# Designing a minibinder for an iron-type alcohol dehydrogenase/GldA domain protein

The target, an iron-type alcohol dehydrogenase/glycerol dehydrogenase GldA domain-containing protein: MKDFQLRNDTKLLLRNDPITDLKKFTAEKKVMFVYGSGSVKRNDCYDDVNKAVSSSNGKLYELGNASREFSDIEKGIRLVKEHQIDLVIGAGGASVMDAAKLVAFGAYHSENLWDDYVKGEKDPYGLEKMPLVLIPTYPSSGSEYGLGAVAADARTDDFGTAYGIVADIALLVPKYSLSLGAEMTTYTGLVTLVQLSASTIGDKNPVSYDIGISLIRNVLKATKQLQDNPDDLDARGVILYGASISTSGSLGLGKEENYAYDIYQIEFVPEVLFDSSYRKALTTLFPRFLKVMAKYHTKDIQDYYKDAFGYEGNVTESAKKMVALFSELGIDMYFDGEFSAESIEQIPIASVLKQEEILDIVTDSMR

The starting minibinder, 77 residues long: MTEEQREVLQAFAERLNKNPGLQMAFYDQLHRALKLAKKKGKDVKLRIKVIDPETFHVTGSVEVTAQDIKEFLKEDR

Folding the sequences together gives this model.
Amino acid sequence: MKDFQLRNDTKLLLRNDPITDLKKFTAEKKVMFVYGSGSVKRNDCYDDVNKAVSSSNGKLYELGNASREFSDIEKGIRLVKEHQIDLVIGAGGASVMDAAKLVAFGAYHSENLWDDYVKGEKDPYGLEKMPLVLIPTYPSSGSEYGLGAVAADARTDDFGTAYGIVADIALLVPKYSLSLGAEMTTYTGLVTLVQLSASTIGDKNPVSYDIGISLIRNVLKATKQLQDNPDDLDARGVILYGASISTSGSLGLGKEENYAYDIYQIEFVPEVLFDSSYRKALTTLFPRFLKVMAKYHTKDIQDYYKDAFGYEGNVTESAKKMVALFSELGIDMYFDGEFSAESIEQIPIASVLKQEEILDIVTDSMR
Amino acid sequence: MTEEQREVLQAFAERLNKNPGLQMAFYDQLHRALKLAKKKGKDVKLRIKVIDPETFHVTGSVEVTAQDIKEFLKEDR
């Protein structure tokens, strides 16, 4: 078995009812609650956090409509200092969670935050920060488990990433995804499935491969269950947990080649060409990407299709079945518009695939 | 791009290939840089940081343009 190490400094909690944990975190504390445009007020997250804080002599301070925008982060840091805040809770997607990380770190490093950590080469890892809880409201980049925090500054048209700001707790609460519409719910399942698949394909460690296949099968089952019963919290929990694991570094432990990760590079093509979302680019390209990649990794990809989906035909037949499956689940598996081979050539893609093969993937994905 | 910049980018690429979370984070930054370069009509800079996956410390960094990265990725094929 190939040597490996597993490490993650963030405690992962999955909670169907988070109120006991939130009460423990917030007891007698001045809490900064960082959140975005309103999803936490449409799901129970805001009410749960507010109830938890109000159940003691704690106090809630808010940074709403927060984003990776550095002026928002600066405002949060000022509030933390002004009110002597004891805890930061960030709830939302990647942009909100990145902002919460930078507020928690910047509370002790505000003079240098942009120049030294966001743009510069200073290392925040191991330095003092505020206690930090992150609550992802839907699966995405894994910011709740990751080290990176992106910030942008519209005042200067600049951006950067601080690496090494670790959340103390990632709190996964399935009910907070109940506010998602049907299409977005399906995307959360299928994006998670693709991310798990990228980590699993080509893994030669029999244990981590079988774990990956089991996660893929369960995430697919959960995605199907949500078609008929969108209130199925167990199914939402499976997807949310699968998403955290897909980006945790705990899969793919026997990979000798990382060719399946090329999907993360190639998905940028429709984002540039068609202004596509990440979730649509990823899910639309994936079966066509595997069809072309199987030219070089036929057995790995055939085994994946068999083990995860029960597809025993050739790779072309299996790709068609995956397109049909994703379409049946309710997402659009095609792009509209026009493009040229030259326009793809100008996009920086690091892949083992040739330019003509990337062109084939995109062409096969056109309506 | 200098030889020192290439060496840091090579070390980063080796780490990127081992960690899907780092790949996703890197391509998000590159996408932002390219969109900004298109908006401004000129190249933009970003800082590439090499993270030790065992210690989580930054072990190297280099400031490069989005075009430098594009050329590096093209040559690495």

The site on the target includes a strand bearing F159, T161 and Y163, a helical stretch from Y261 to V272, and loops around D123 and P348. All structures and binding outcomes here are computed predictions, not measurements.

## R32Y and H57N

True or false: R32Y with H57N would cost the binder some binding. True, the model predicts a loss. In the starting design, helix 2's R32 lies against target F159 and the like-charged R68, while loop residue H57 hydrogen-bonds to target D123. The variant cannot be placed reliably, so the cause is unclear. The starting sequence remains the working design.

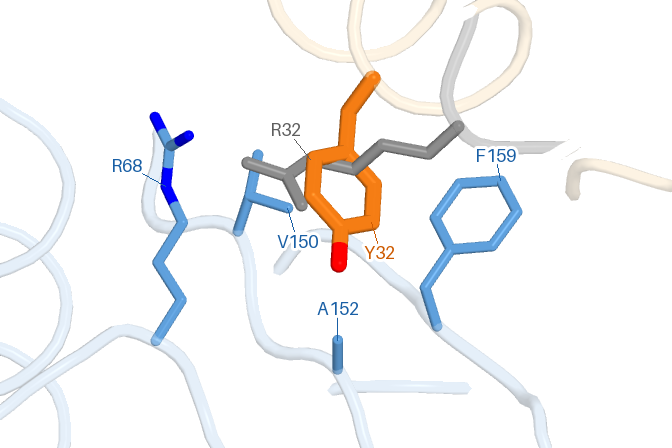
R32Y near target R68 and F159, with the old side chain gray, the new one orange and target residues blue. The close-ups each come from a single predicted structure, whose polar contacts are dashed; only those that persist from model to model count as bonds in the text.

## G60S

Is G60S an upgrade or a downgrade for binding? Neither; it is predicted to be a sideways move. Neither glycine nor serine at this strand 2 position keeps contact with the target, and the glycine stays.

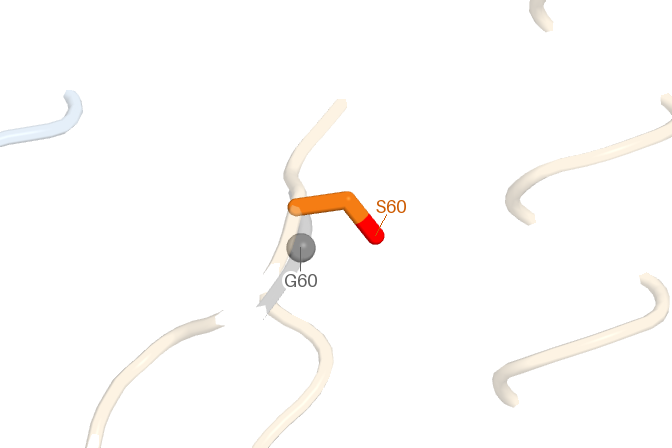
G60S, with no target residue near enough to draw.

## P20A

Does the P20A variant bind more tightly than the working design? No, predicted binding is essentially unchanged. Alanine rests against target Y261 as proline does, suggesting that either small nonpolar residue suits this spot in helix 2. Proline is retained.

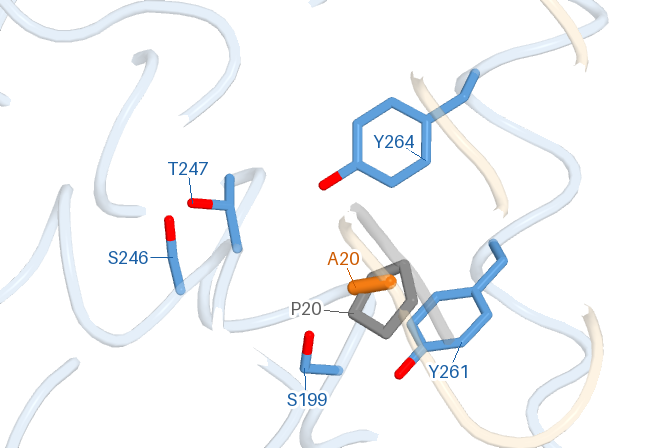
P20A near target T247, Y261 and Y264.

## D28A, H31R and G41P

Could D28A, H31R and G41P cost the binder some of its grip? Yes, the modelled grip loosens greatly. In helix 2, D28 originally grazes target R68 and V150, and H31 meets target F268; loop residue G41 has no lasting contact. With no dependable structure for the variant, no single replacement can be blamed. The design is dropped.

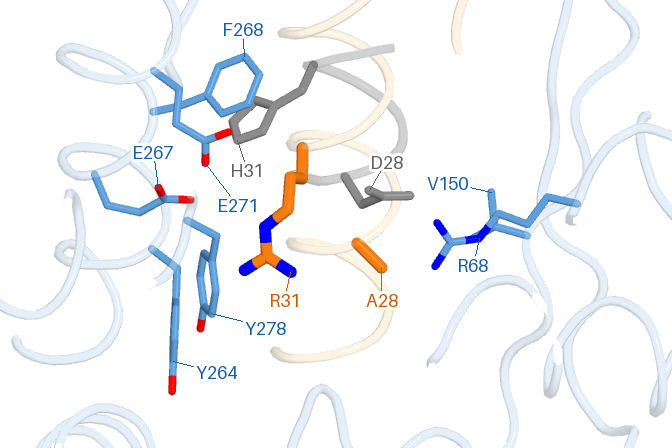
H31R and D28A with target R68, V150, F268 and E271.

## V58I

True or false: V58I would weaken binding. False; predicted binding improves. This loop residue still presses against target D123 and now also forms a backbone hydrogen bond with it. The larger side chain may settle the loop into a better position. V58I enters the working design.

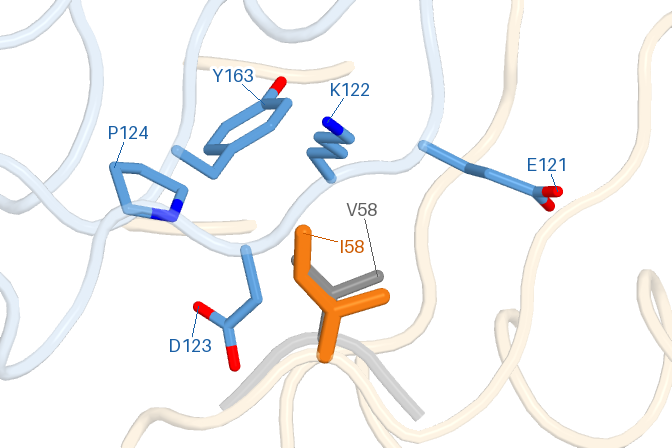
V58I beside target E121, D123 and Y163.

## N17D and P53D

Are N17D and P53D together an upgrade or a downgrade? A steep downgrade in computed binding. Beforehand, helix 1's N17 makes a backbone hydrogen bond with target N258, and loop residue P53 brushes target Q5. Added negative charge or a floppier loop could be responsible, but the new complex is too uncertain to say. Neither is kept.

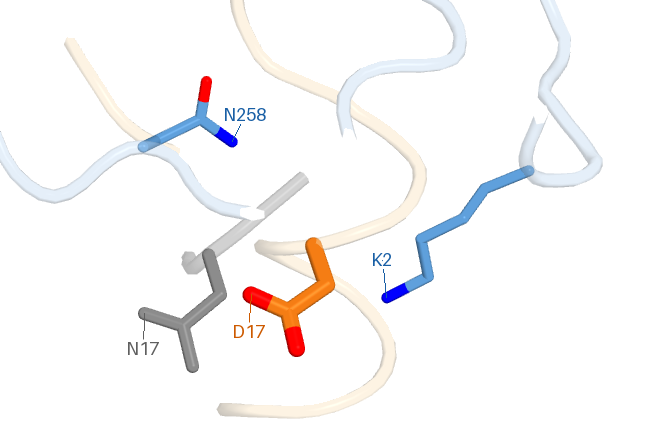
N17D near target K2 and N258.

## L22I and H31R

With L22I and H31R, does the binder hold the target more tightly? Yes, it is predicted to. Both sit in helix 2. I22 reaches target L147, whereas leucine has no steady partner. H31 lies against target F268, E271 and V272; arginine keeps the F268 contact and forms salt bridges with target E267 and E271.

A long, positive side chain plausibly suits this acidic patch, though I22 may share the credit. H31R's earlier poor showing may therefore reflect its companions, D28A and G41P. L22I and H31R are carried forward.

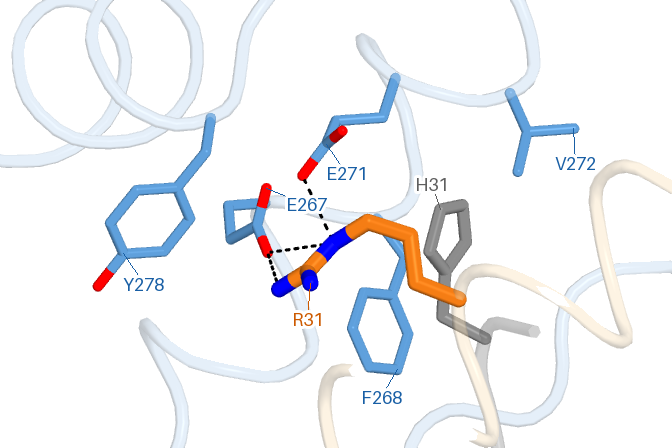
H31R among target E267, F268 and E271.

## K18Y and T55Q

Could K18Y with T55Q loosen the binder's grip? Yes, the predicted grip is far weaker. Position 18 in helix 1 only skims target N258 with either side chain. Loop position 55 loses a glancing contact with target R7 and keeps one with Y125. These small changes do not explain so large a loss. Both replacements are discarded.

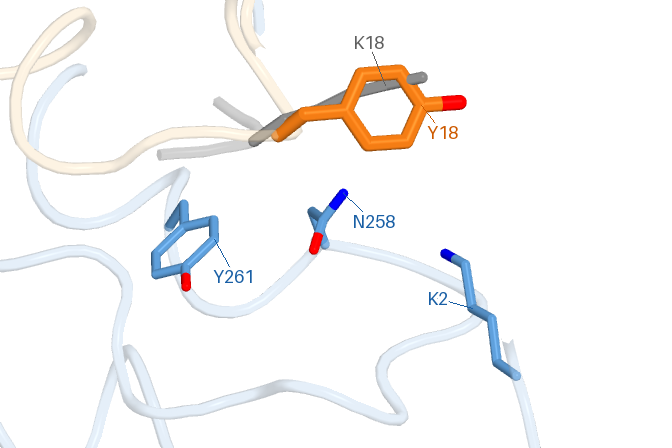
K18Y near target K2, N258 and Y261.

## Q23Y, R32L and F56Y

True or false: Q23Y, R32L and F56Y would sacrifice some binding. False; the design gains binding in the model. In the loop, Y56 preserves phenylalanine's contacts with target R7, Y125 and L147 and adds a hydrogen bond to the R7 backbone. In helix 2, L32 still meets target F159 but no longer puts a positive charge beside target R68, and Y23 gains a faint contact with target Y261.

The new bond and the relieved repulsion may both help, though neither is tested alone. All three replacements join the working design.

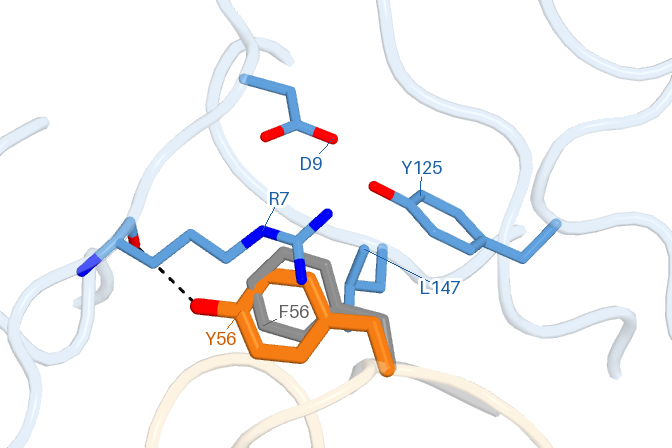
F56Y with target R7, Y125 and L147.

## Q29E and K70L

Is Q29E with K70L an upgrade or a downgrade? A predicted upgrade. Like glutamine, helix 2's E29 hydrogen-bonds to target T161 and lies along F159 and G160, and it also reaches target V150. In helix 3, L70 settles against target P348, which lysine only grazes. Leucine suits that nonpolar ring, but either replacement could drive the gain. Both are kept.

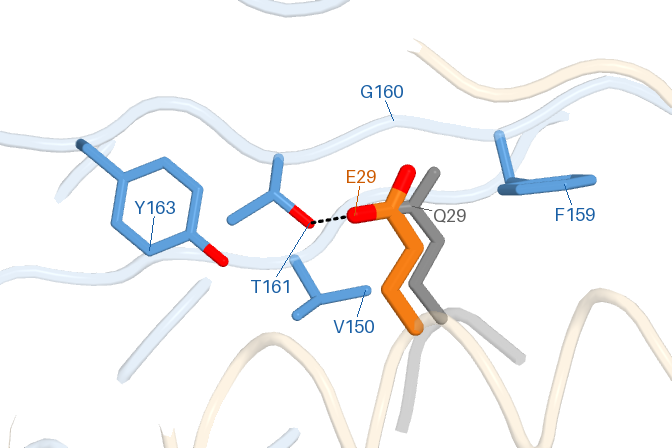
Q29E beside target V150, F159, G160 and T161.

## L34I and K49E

Does the design with L34I and K49E bind more tightly? No; computed binding is weaker. Strand 1's K49 donates hydrogen bonds to the target backbone at Y117, G120 and T161. Glutamate cannot do this and retains only the contact with target Y163. In helix 2, I34 keeps leucine's contact with target F268 but loses P348. The missing hydrogen bonds are a likely contributor, and the working design stands.

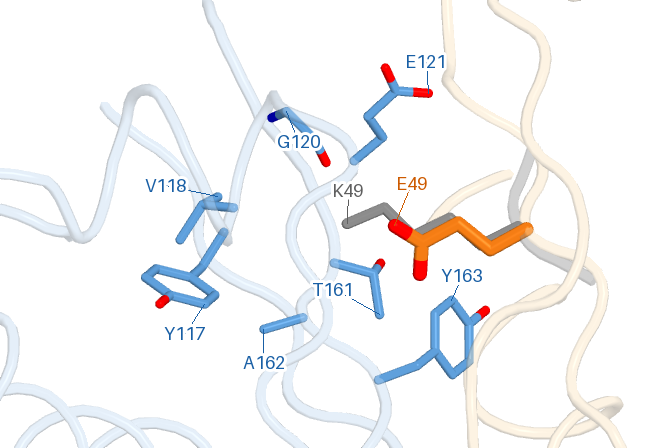
K49E near target Y117, G120, T161 and Y163.

## A33F and A37S

Could A33F and A37S cost the binder some grip? No, the modelled grip tightens. Both lie in helix 2. Position 33 touches target F159 before and after, while position 37 has no consistent partner either way. An aromatic ring may cover F159 better than a methyl group does. Binder L16 also gains contacts with target Y261 and Y264, so the benefit may not be purely local. Both replacements are adopted.

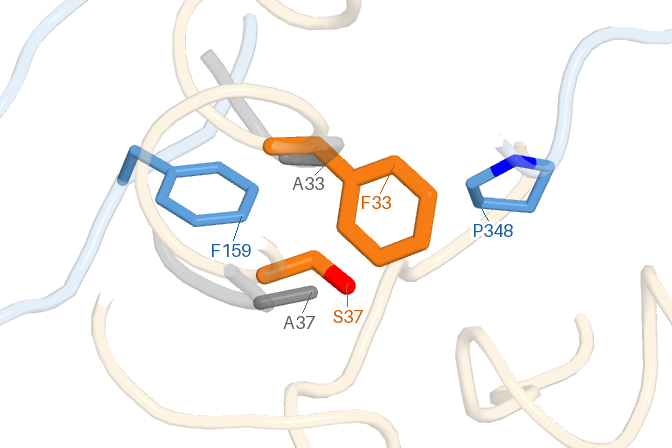
A33F and A37S with target F159 and P348.

## E29K, F33L and Y56E

True or false: E29K, F33L and Y56E would cost binding. True, and the predicted loss is large. In helix 2, K29 loses the hydrogen bond to target T161 and the contacts with F159 and G160, while L33 still meets target F159. In the loop, E56 gives up target R7 and L147, keeping only Y125. Disrupting several patches at once probably explains the drop. None of these is kept.

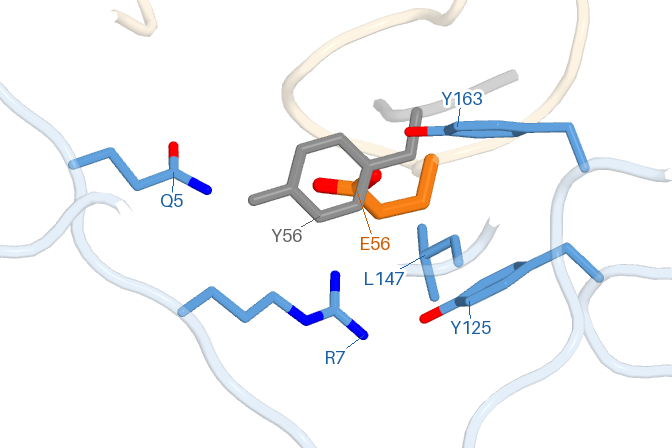
Y56E near target R7, Y125 and L147.

## F26S and I51V

Is F26S with I51V an upgrade or a downgrade? A downgrade, by prediction. Helix 2's F26 covers target T161 and Y163; serine hydrogen-bonds to Y163 but no longer reaches T161. Strand 1's position 51 meets target Y163 either way. Both side chains shrink, and the new bond may not repay the lost nonpolar surface. The working design is unchanged.

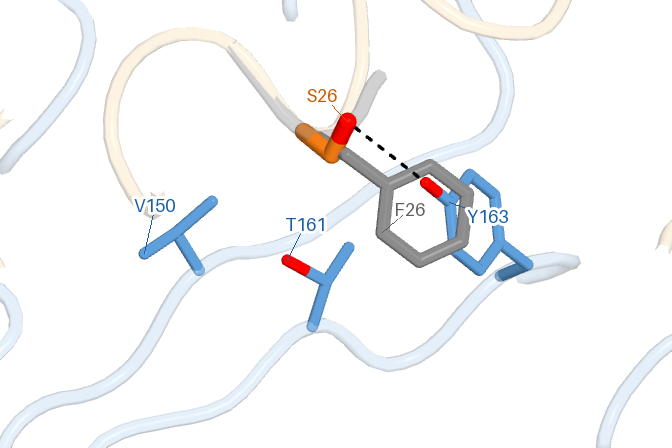
F26S beside target V150, T161 and Y163.

## L16W and K49R

Do L16W and K49R make binding tighter? No, it is expected to weaken. Helix 1's W16 keeps leucine's contacts with target Y261 and Y264 and adds Q265. Strand 1's R49 bonds to the same target backbone positions as lysine. However, binder Y23 loses its hold on target Y264, perhaps crowded by the tryptophan, though arginine's part cannot be separated out. Both are set aside.

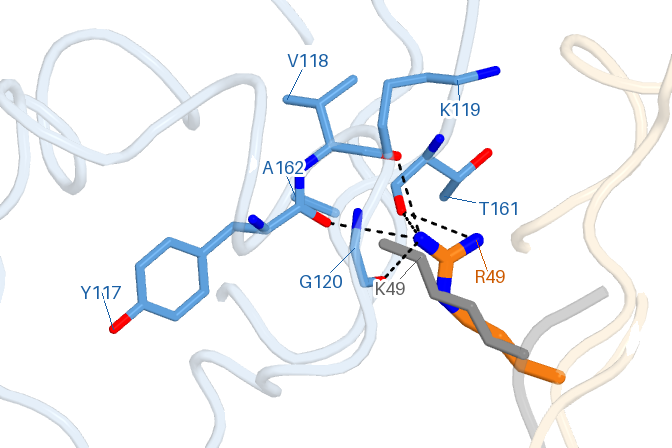
K49R with target Y117, V118, G120 and T161.

## What does this target want from a binder?

The best design carries L22I, Q23Y, Q29E, H31R, R32L, A33F, A37S, F56Y, V58I and K70L. It is predicted to bind far better than the start, with a confidently modelled interface.

Its sequence: MTEEQREVLQAFAERLNKNPGIYMAFYDELRLFLKLSKKKGKDVKLRIKVIDPETYHITGSVEVTAQDILEFLKEDR

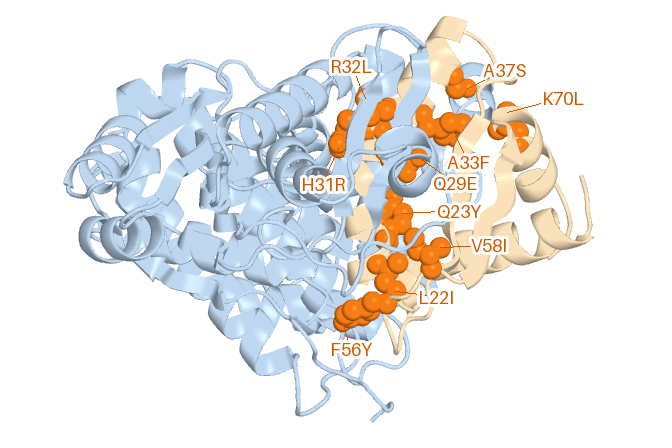
The final complex, with the target pale blue, the binder pale orange and side chains that differ from the start as orange spheres.

Helix 2 carries much of the interface. The predictions favor nonpolar L32 and F33 against target F159, aromatic F26 against target Y163, and hydrogen-bonding E29 at target T161. Toward the target's helix, they favor aromatic Y23 beside target Y264 and positive R31 beside target E267 and E271.

Elsewhere, they favor a hydrogen-bond donor, K49, facing the target backbone, and aromatic Y56 among target R7, Y125 and L147. Aliphatic side chains suit the remaining spots: L16 at target Y261 and Y264, I58 at target D123, and L70 at target P348.

The predictions argue against acidic residues at binder positions 49 and 56, lysine at 29, smaller side chains at 26 and 51, and added bulk at 16 and 49. They also disfavor N17D with P53D and K18Y with T55Q, for unclear reasons. Among the gains, only V58I is tested alone, so most of these preferences are inferred from combined replacements.